The binder covers a mostly helical patch of its target, where glutamates stand among greasy methionine, leucine and alanine side chains, and the target's first residues and a nearby loop complete the surface. The target is a putative bacterial pterin-4-alpha-carbinolamine dehydratase, or one domain of it. Every structure and every outcome here is a model's prediction, and no experiment has tested them.

Target sequence: MELSEKKCISCEGAGSALADEEVEAMLMQIPGWEVSGIRIERTFRLSNFVEAMKLANQIAEIAEQENHHPDLHISWGKVRVELSTHSVGGLSENDFIVAAKINKIWDREEHEQAI
Starting binder sequence: RRRLSRSELAFIKIGVRDERGRIILESVNDYDFEVEEADDPDVLIVRLRRKETGDEYEVEARRLQPLMYFGRKRIERDGRRVWLLVLVERPESQ

Folding the sequences together gives this model.
């Protein structure tokens, strides 16, 4: 099953942070994302501020649906997204599920523009 | 050991992790590859030959999920030490 098709679940009580090899395997499924400390992040570049806000709102919809929320840093033509799982003090599968859903939106829009 | 056919693989991903920790996916079409079952049922042996250079690699991919296997190997690429990464998924049973 593709990561983008999975649903986030609570890791409370049963979860621990993913091991390094699990993180590496997950990263191969979400191109464009990088590890930064105990987080994964990706910066998306857009044409202007309105387009940045559009992407940010799409990400907000995903975050609410999954009940798993990134930090967003929005500026003119740029959205930087950071994901981690506070309850495990690191990364969980939920971080990668949300990242994959974000990539799916990005790739769909980029594909339509690229012709 | 038994070599897997292409129909016995859902996908294979090949990547290189550089010294900064970034993973760059490489095209599968840049490689000739074979995947074999190991004696350990949790392990697949992935043999790769890079078409451009003729370099050959053997990577043990270990099961991380029921159908998903991951392996890495320290290699030298263009005079630098990097991690060669391989992710293999087997298809769901029919």
């Amino acid at each position: 099953m593709e990561l983008s098709e999975k649903k986030c679940i609570s890791c409370e009580g049963a979860g621990s942070a993913l091991a390094d090899e699990e993180v590496e395997a997950m990263l191969m499924q979400i191109p464009g994302w990088e590890v930064s400390g105990i987080r994964i992040e990706r910066t998306f570049r857009l044409s202007n501020f309105v387009e940045a806000m559009k992407l940010a709102n799409q990400i907000a919809e995903i975050a609410e649906q999954e009940n798993h929320h990134p930090d967003l840093h929005i500026s003119w033509g740029k959205v930087r997204v950071e994901l981690s799982t506070h309850s495990v003090g690191g990364l969980s599968e939920n971080d990668f599920i949300v990242a994959a859903k974000i990539n799916k939106i990005w790739d769909r829009e980029e594909h339509e523009q690229a012709i | 050991r038994r070599r897997l056919s292409r129909s016995e693989l859902a996908f294979i991903k090949i990547g290189v992790r550089d010294e900064r920790g970034r993973i760059i996916l490489e095209s599968v079409n840049d490689y000739d590859f074979e995947v074999e079952e190991a004696d350990d049922p949790d392990v697949l042996i992935v043999r790769l030959r890079r078409k451009e250079t003729g370099d050959e690699y053997e990577v043990e991919a270990r099961r991380l999920q029921p159908l998903m296997y991951f392996g890495r190997k320290r290699i030298e690429r263009d005079g630098r030490r990097v991690w060669l990464l391989v992710l293999v998924e087997r298809p769901e049973s029919q």

The starting binder, our first parent, meets this patch with its strands. Its Phe70 lies against target residues Glu21, Glu24, Ala25 and Met28, while Ile23, Leu25, Leu85 and Leu87 also reach Met28. Arg17 and Arg72 form salt bridges with Glu24. Which of these side chains can change, and into what?

What does the mutant A10S+L25P+Q65R do? Ala10, on strand 1, has no steady target contact. Leu25, on strand 2, rests on Met28, and Gln65, on strand 5, only grazes Lys6, Met26 and Glu93.

Prediction: affinity rises, and all three mutations enter the parent. Pro25 now leans on Pro31, and Arg65 forms salt bridges with Glu22 and Glu93. Ser10 still finds no steady partner. A positive charge between two glutamates probably helps, though the mutations are not tested apart.

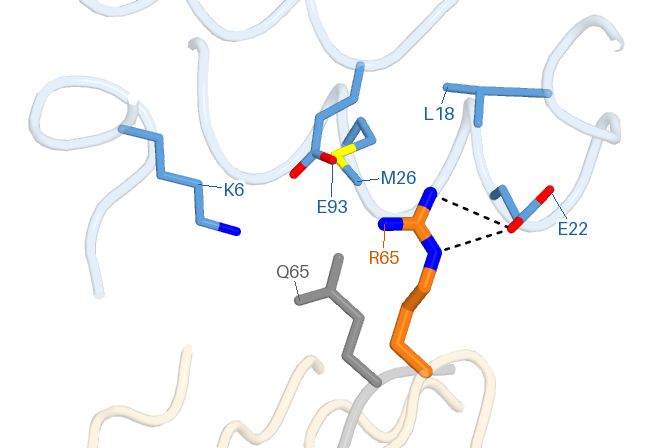
In this close-up of Q65R, the old side chain is gray, the new one orange and the target's residues blue, with Lys6, Leu18, Glu22, Met26 and Glu93 drawn. Throughout, dashed lines are the polar contacts of just the one model drawn; the text counts only contacts that most of the models share.

Next comes L48V+F70I+S93P. Leu48 (strand 4) and Ser93 (a loop) touch nothing steadily, while Phe70 (strand 6) covers Glu21, Glu24, Ala25 and Met28. Can a smaller, non-aromatic side chain do Phe70's job?

Prediction: the set is beneficial, and the parent takes it on. Ile70 keeps Glu21, Glu24 and Ala25 but gives up Met28, which Pro25 now reaches. Arg72 adds a salt bridge with Glu21. Perhaps the less bulky Ile lets its neighbors settle closer; the other two positions show no contact that would explain a gain.

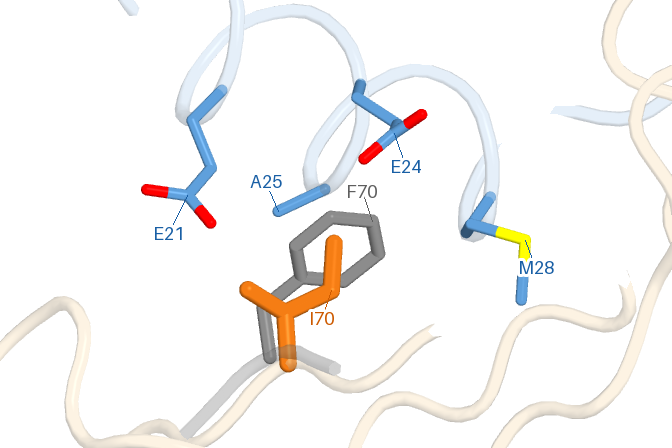
Close-up of F70I, with target residues Glu21, Glu24, Ala25 and Met28.

What if charge is removed or reversed, as in K13I+R65L+R72E? Lys13 (strand 1) pairs with Glu2 and lies along Gln29. Arg65 bridges Glu22 and Glu93, and Arg72 (strand 6) bridges Glu21 and Glu24.

Prediction: affinity falls steeply, so the parent is unchanged. Ile13 sits on Met28 and Gln29, Leu65 just brushes Glu22, and Glu72 places a like charge near Glu24. The likely cost is the lost charge pairing at 13 and 65.

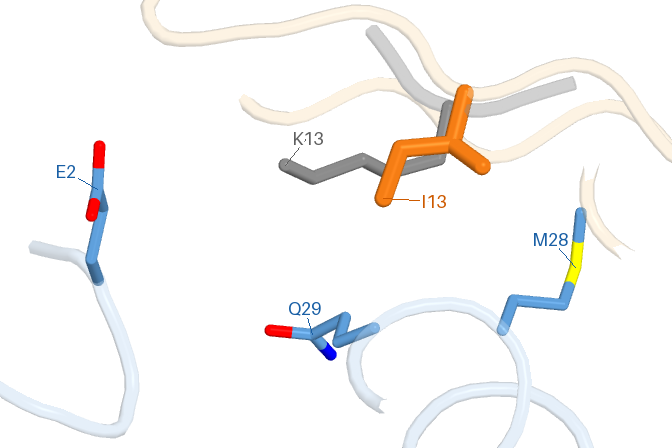
Close-up of K13I, with target residues Glu2, Met28 and Gln29.

Consider F11V+R17H+L85A. Phe11 (strand 1) lightly touches Met1, Glu2 and Gln29. Arg17 (strand 1) has its salt bridge with Glu24, and Leu85 (strand 7) rests on Glu24 and Met28. How much can these side chains shrink?

Prediction: the mutant is strongly deleterious, and the parent stands. Val11 keeps the same light touches, His17 makes a hydrogen bond to Glu24 in place of the salt bridge, and Ala85 holds only Met28. Arg72 also loses Glu21. Smaller Ala probably covers the target less well.

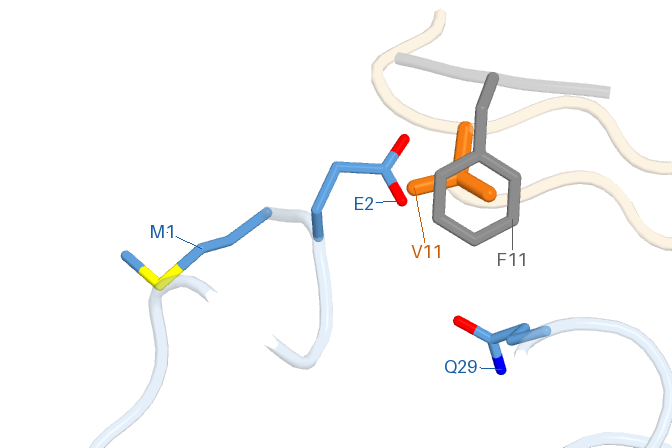
Close-up of F11V, with target residues Met1, Glu2 and Gln29.

Does Phe70 deserve a second chance? K13E+I70F+R72H restores it, in place of an Ile that touches Glu21, Glu24 and Ala25. It also replaces Lys13, which pairs with Glu2 and lies along Gln29, and Arg72, which bridges Glu21 and Glu24.

Prediction: a large drop in affinity, with nothing carried forward. Phe70 meets the same residues as Ile70, Glu13 rests on Met28, and His72 has no steady contact. A negative charge at 13, where Lys had paired with Glu2, is a likely source of trouble.

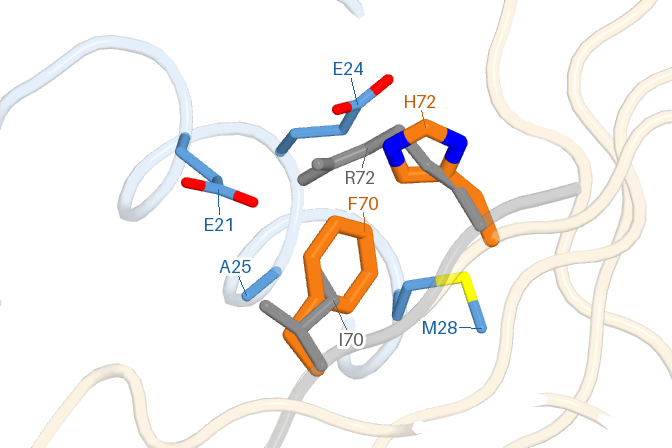
Close-up of I70F and R72H, with target residues Glu21, Glu24, Ala25 and Met28.

Now R1H+I45R+L85M. Arg1 (a loop) and Ile45 (strand 4) have no steady target contact; Leu85 touches Glu24 and Met28. Would you expect much to change?

Prediction: this combination is expected to enhance affinity, and it becomes the parent. Met85 keeps Met28 but loses Glu24, which Ile23 also releases. His1 and Arg45 still touch nothing steadily. The contacts do not explain the gain.

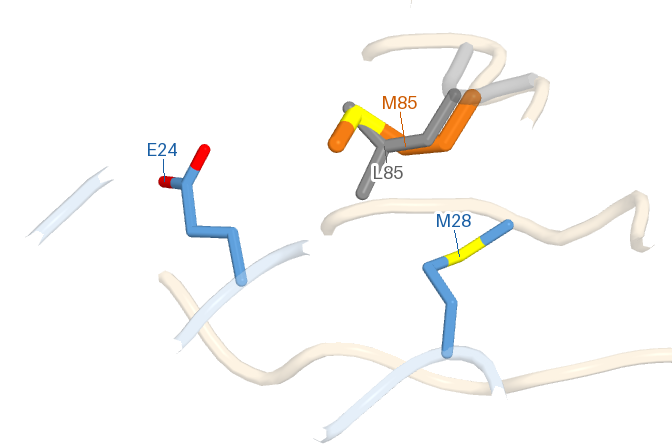
Close-up of L85M, with target residues Glu24 and Met28.

What does F11V+I70F+L87P do to this new parent? Phe11 now lies on Gln29, Ile70 on Glu21, Glu24 and Ala25, and Leu87 (strand 7) on Ala25, Met28 and Gln29.

Prediction: affinity drops sharply, and the parent holds. Val11 merely skims Met1, Glu2 and Gln29, Phe70 misses Glu21, and Pro87 misses Gln29. Met85 gains Glu24, but Arg72 loses its bridge to Glu21. The smaller side chains at 11 and 87 probably leave Gln29 less covered.

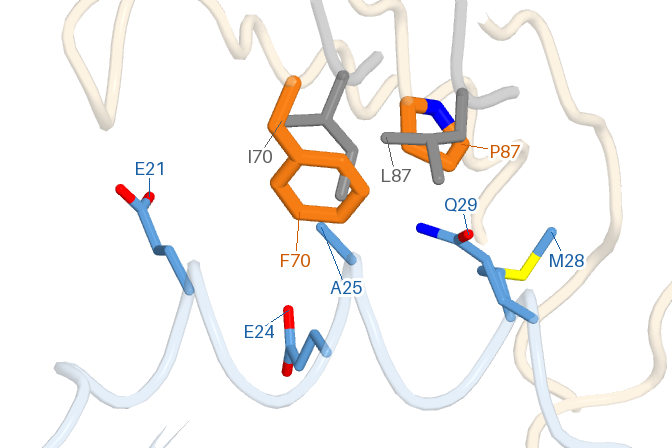
Close-up of I70F and L87P, with target residues Glu21, Glu24, Ala25, Met28 and Gln29.

Try L64A+I70F+E89Q. Leu64 (strand 5) rests on Glu21 and Glu22, and Ile70 on Glu21, Glu24 and Ala25. The side chain of Glu89 (strand 7) hydrogen-bonds to the backbone of Met1. Which loss would matter most?

Prediction: the mutant is highly deleterious and is set aside, though the mix cannot say which loss matters most. Ala64 only skims Glu22 and Ala25, Gln89 has no steady contact, and Phe70 trades Glu21 for Met28. Arg72 loses both salt bridges and Pro25 loses Met28, despite new contacts from Phe11 to Glu2 and Met68 to Met26. Ala64 is probably too small to cover what Leu64 covered.

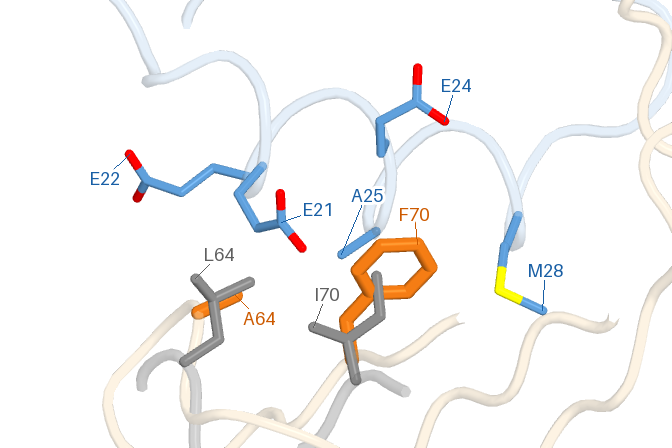
Close-up of I70F and L64A, with target residues Glu21, Glu22, Glu24, Ala25 and Met28.

How does S10I+R17Q+E89Q compare? In the current parent, the side chains of Ser10 and Glu89 both hydrogen-bond to the backbone of Met1, and Arg17 bridges Glu24.

Prediction: affinity falls clearly, though less drastically than for the previous mutant, and the parent remains. Ile10 grazes Met1, Gln17 grazes Glu24, and Gln89 finds no steady partner. Ile23 gains Glu24 while Arg72 loses Glu21. Uncharged Gln17 cannot replace the salt bridge, a plausible part of the cost.

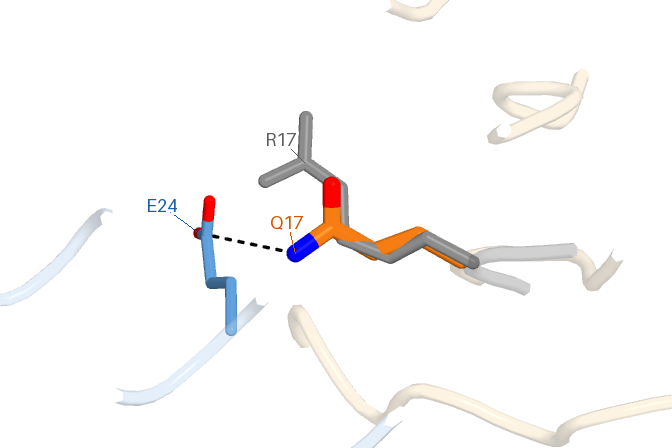
Close-up of R17Q, with target residue Glu24.

What about R22K+L64M+E89Y? Arg22 (strand 2) hardly meets Glu34, Leu64 covers Glu21 and Glu22, and Glu89 holds the backbone of Met1.

Prediction: a severe loss of affinity, and the parent is kept. Lys22 gains a salt bridge with Glu34, and Met64 covers the same glutamates as Leu64. Yet Tyr89 has no steady contact, Ser10 loses its hydrogen bond to Met1, Lys13 leaves Gln29, and Ile70 leaves Glu21. New contacts from Phe11 to Glu2, Ile23 to Glu24 and Met68 to Ala25 do not rescue it. The lost polar contacts at Met1 may outweigh the new salt bridge.

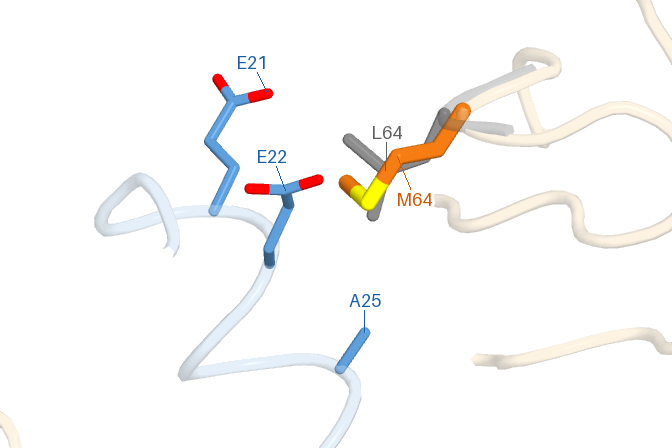
Close-up of L64M, with target residues Glu21, Glu22 and Ala25.

Could larger or more polar side chains serve strands 1 and 2? In I14W+R22N+I23R, Ile14 skims Met28, Arg22 skims Glu34, and Ile23 rests on Leu27 and Met28.

Prediction: the mutant is expected to reduce affinity greatly, so the parent carries on. Trp14 still only skims Met28 and Asn22 touches nothing steadily. Arg23 stays on Leu27 and hydrogen-bonds to its backbone, but loses Met28. Pro25 loses Met28 and Pro31, and Arg72 loses Glu24, though Met85 gains it. A charged side chain probably suits the greasy spot at Leu27 and Met28 poorly.

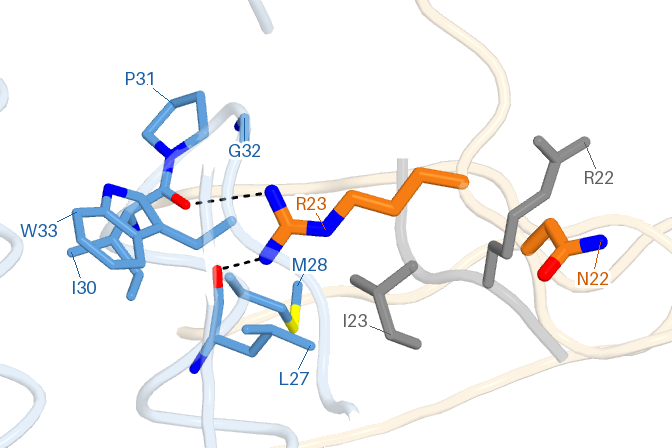
Close-up of I23R and R22N, with the old binder laid onto the new pose and target residues Leu27, Met28, Ile30, Pro31, Gly32 and Trp33.

Strands 1 and 7 change together in F11M+M85K+E89R. Phe11 lies on Gln29, Met85 on Met28, and Glu89 bonds to the backbone of Met1. Does added positive charge help here?

Prediction: affinity falls heavily, and none of the set is adopted. The model finds no placement it trusts, so there are no reliable new contacts to explain the result.

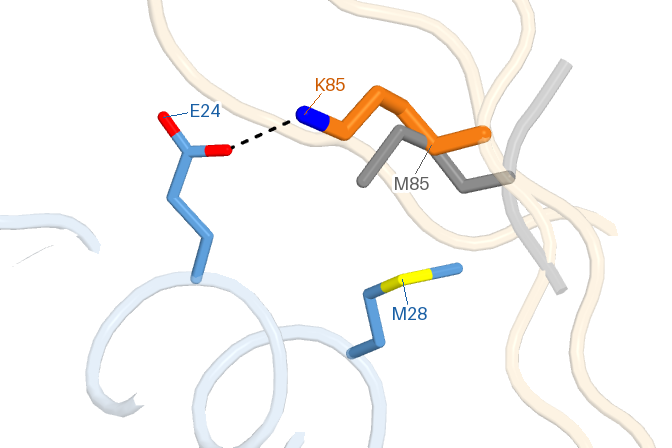
Close-up of M85K, with target residues Glu24 and Met28.

Would aromatic rings grip better? F11Y+P25T+L87F alters Phe11, on Gln29; Pro25, on Met28 and Pro31; and Leu87, on Ala25, Met28 and Gln29.

Prediction: strongly deleterious, with no change to the parent. Tyr11 lies on Glu2 and hydrogen-bonds to it, and Phe87 covers the same residues as Leu87. Thr25, however, only skims Met28. Ser10 loses Met1, Lys13 loses its salt bridge with Glu2, and Ile70 loses Glu21. Thr, being more polar, is probably a poorer match than Pro for Met28 and Pro31.

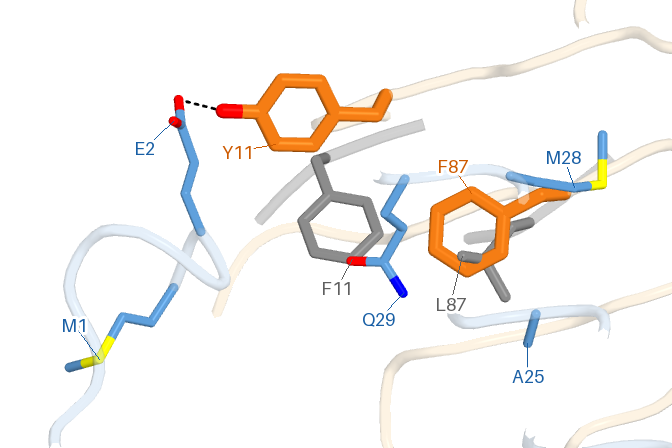
Close-up of L87F and F11Y, with target residues Met1, Glu2, Ala25, Met28 and Gln29.

Bulk also arrives in G15M+R22Y+L87Y. Gly15 (strand 1) lightly meets Met28, Arg22 lightly meets Glu34, and Leu87 covers Ala25, Met28 and Gln29. Is there room?

Prediction: affinity falls a long way, and the parent survives intact. Again the modelled placement is unreliable, so whether crowding is to blame stays open.

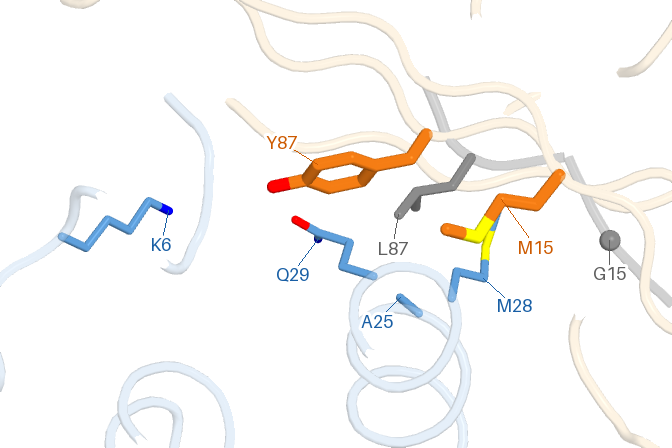
Close-up of L87Y and G15M, with target residues Lys6, Ala25, Met28 and Gln29.

What if one positive charge is exchanged for another while a second is reversed? R17K+R22L+R72D changes Arg17, paired with Glu24; Arg22, lightly touching Glu34; and Arg72, bridging Glu21 and Glu24.

Prediction: the mutant is neutral, and the parent is retained. Lys17 keeps the salt bridge with Glu24, Leu22 rests on Glu34, and Ile23 gains Glu24. Asp72 has no steady contact. Lys17 probably works because it keeps the positive charge; why losing Arg72 costs so little here is unclear.

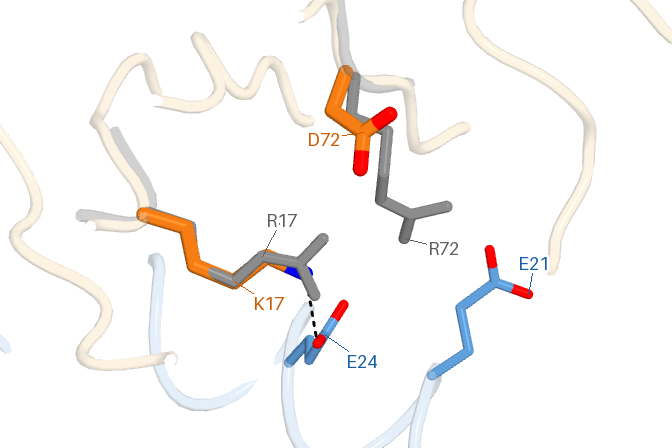
Close-up of R72D and R17K, with target residues Glu21 and Glu24.

Leu22 returns in R22L+I70V+M85K, replacing an Arg that barely meets Glu34. Ile70 covers Glu21, Glu24 and Ala25, and Met85 covers Met28. Could Lys85 win a glutamate?

Prediction: it does, yet affinity falls severely and the parent is unaltered. Lys85 bridges Glu24 and still touches Met28, and Leu22 rests on Glu34. But Val70 only grazes Ala25, Arg72 loses both salt bridges, and Lys13 leaves Gln29. Val, smaller than Ile, probably covers too little.

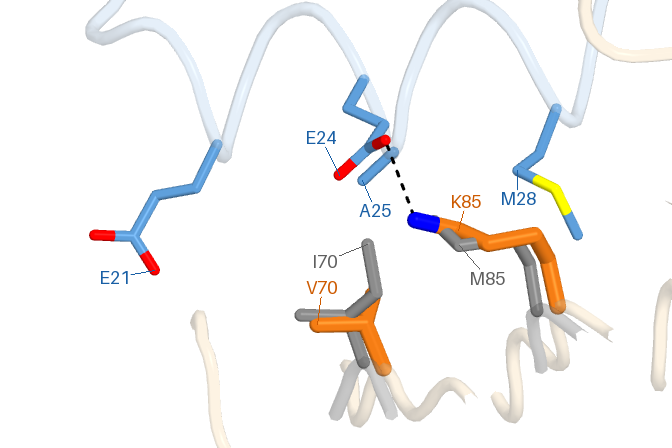
Close-up of M85K and I70V, with target residues Glu21, Glu24, Ala25 and Met28.

Next, G15L+R65M+L87A. Gly15 skims Met28, Arg65 bridges Glu22 and Glu93, and Leu87 rests on Ala25, Met28 and Gln29. Can greasy Met stand in for Arg?

Prediction: a large fall in affinity, and the parent persists. No trustworthy placement emerges, but Met65 cannot form salt bridges, which may contribute.

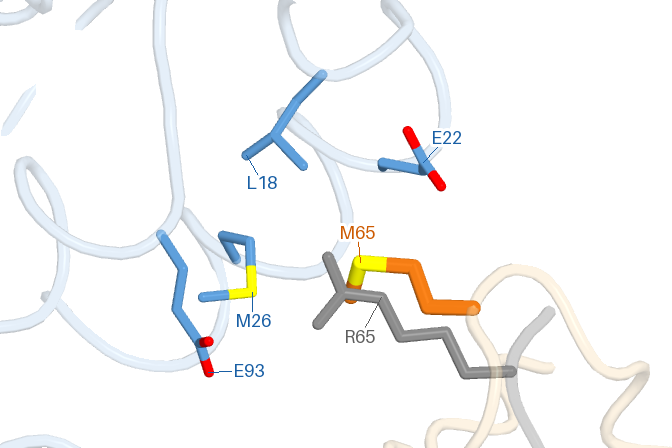
Close-up of R65M, with target residues Leu18, Glu22, Met26 and Glu93.

Finally, I23T+R65H+L87Q. Ile23 rests on Leu27 and Met28, Arg65 bridges Glu22 and Glu93, and Leu87 covers Ala25, Met28 and Gln29. What do more polar side chains do at 23 and 87?

Prediction: the mutant is profoundly deleterious, and the parent is not replaced. The placement is again uncertain; polar Thr23 and Gln87 probably suit the greasy Met28 region less well.

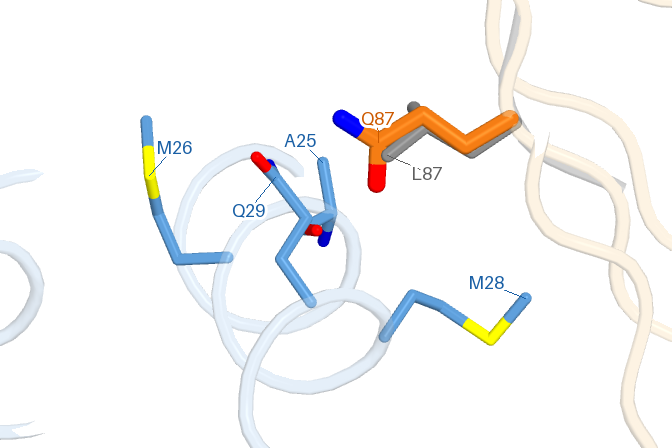
Close-up of L87Q, with the variant laid onto the earlier design's pose and target residues Ala25, Met26, Met28 and Gln29.

The best design overall is therefore the parent completed by R1H+I45R+L85M, which also carries A10S+L25P+Q65R and L48V+F70I+S93P. Its predicted affinity is far above that of the starting binder, and its modelled interface is confident.

Final binder sequence: HRRLSRSELSFIKIGVRDERGRIIPESVNDYDFEVEEADDPDVLRVRVRRKETGDEYEVEARRLRPLMYIGRKRIERDGRRVWLMVLVERPEPQ

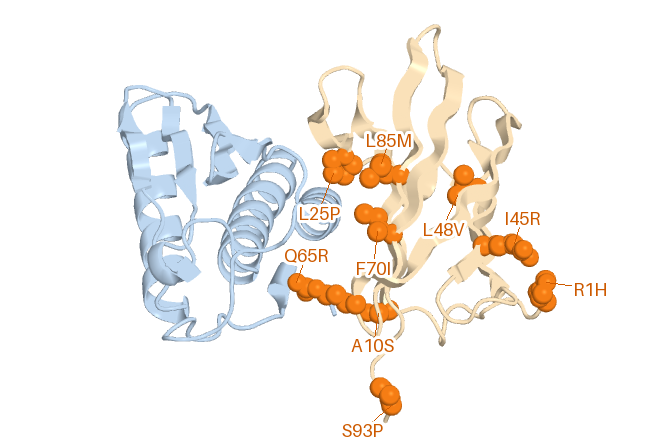
The whole final complex, with the target pale blue, the binder pale orange and the side chains that differ from the start shown as orange spheres.

What does this target want from a binder? Above all, the predictions favor positive charge facing its glutamates. Position 17 gives the clearest hint: Lys is tolerated in a neutral mutant, while those with His or Gln fall. Lys13, near Glu2, and Arg65, between Glu22 and Glu93, also look worth keeping, since every mutant that replaces them falls far. Arg72 is less certain: it forms salt bridges, yet R72D sits in the neutral mutant.

Around Ala25, Leu27, Met28 and Pro31, the predictions favor fitted, uncharged side chains: Ile23, Pro25, Ile70, Met85 and Leu87. Mutants with Thr or Arg at 23, Thr at 25, Phe or Val at 70, or Ala or Lys at 85 all do worse. At 87, those with Pro, Phe, Tyr, Ala or Gln all fall, so neither size nor greasiness alone explains the preference for Leu. Leu64 likewise looks better kept than changed to Ala or Met.

Near the target's first residues, Ser10 and Glu89 offer side-chain hydrogen bonds to Met1, and Phe11 covers Gln29; no replacement tried at these positions in the final parent improves the prediction. Position 22 seems freer, as Leu is tolerated in the neutral mutant.

What to avoid, then, is negative charge at 13, loss of positive charge at 17 or 65, and polar or poorly fitting side chains over Met28. Since mutations always come in groups, each of these lessons is a likelihood rather than a proven single cause.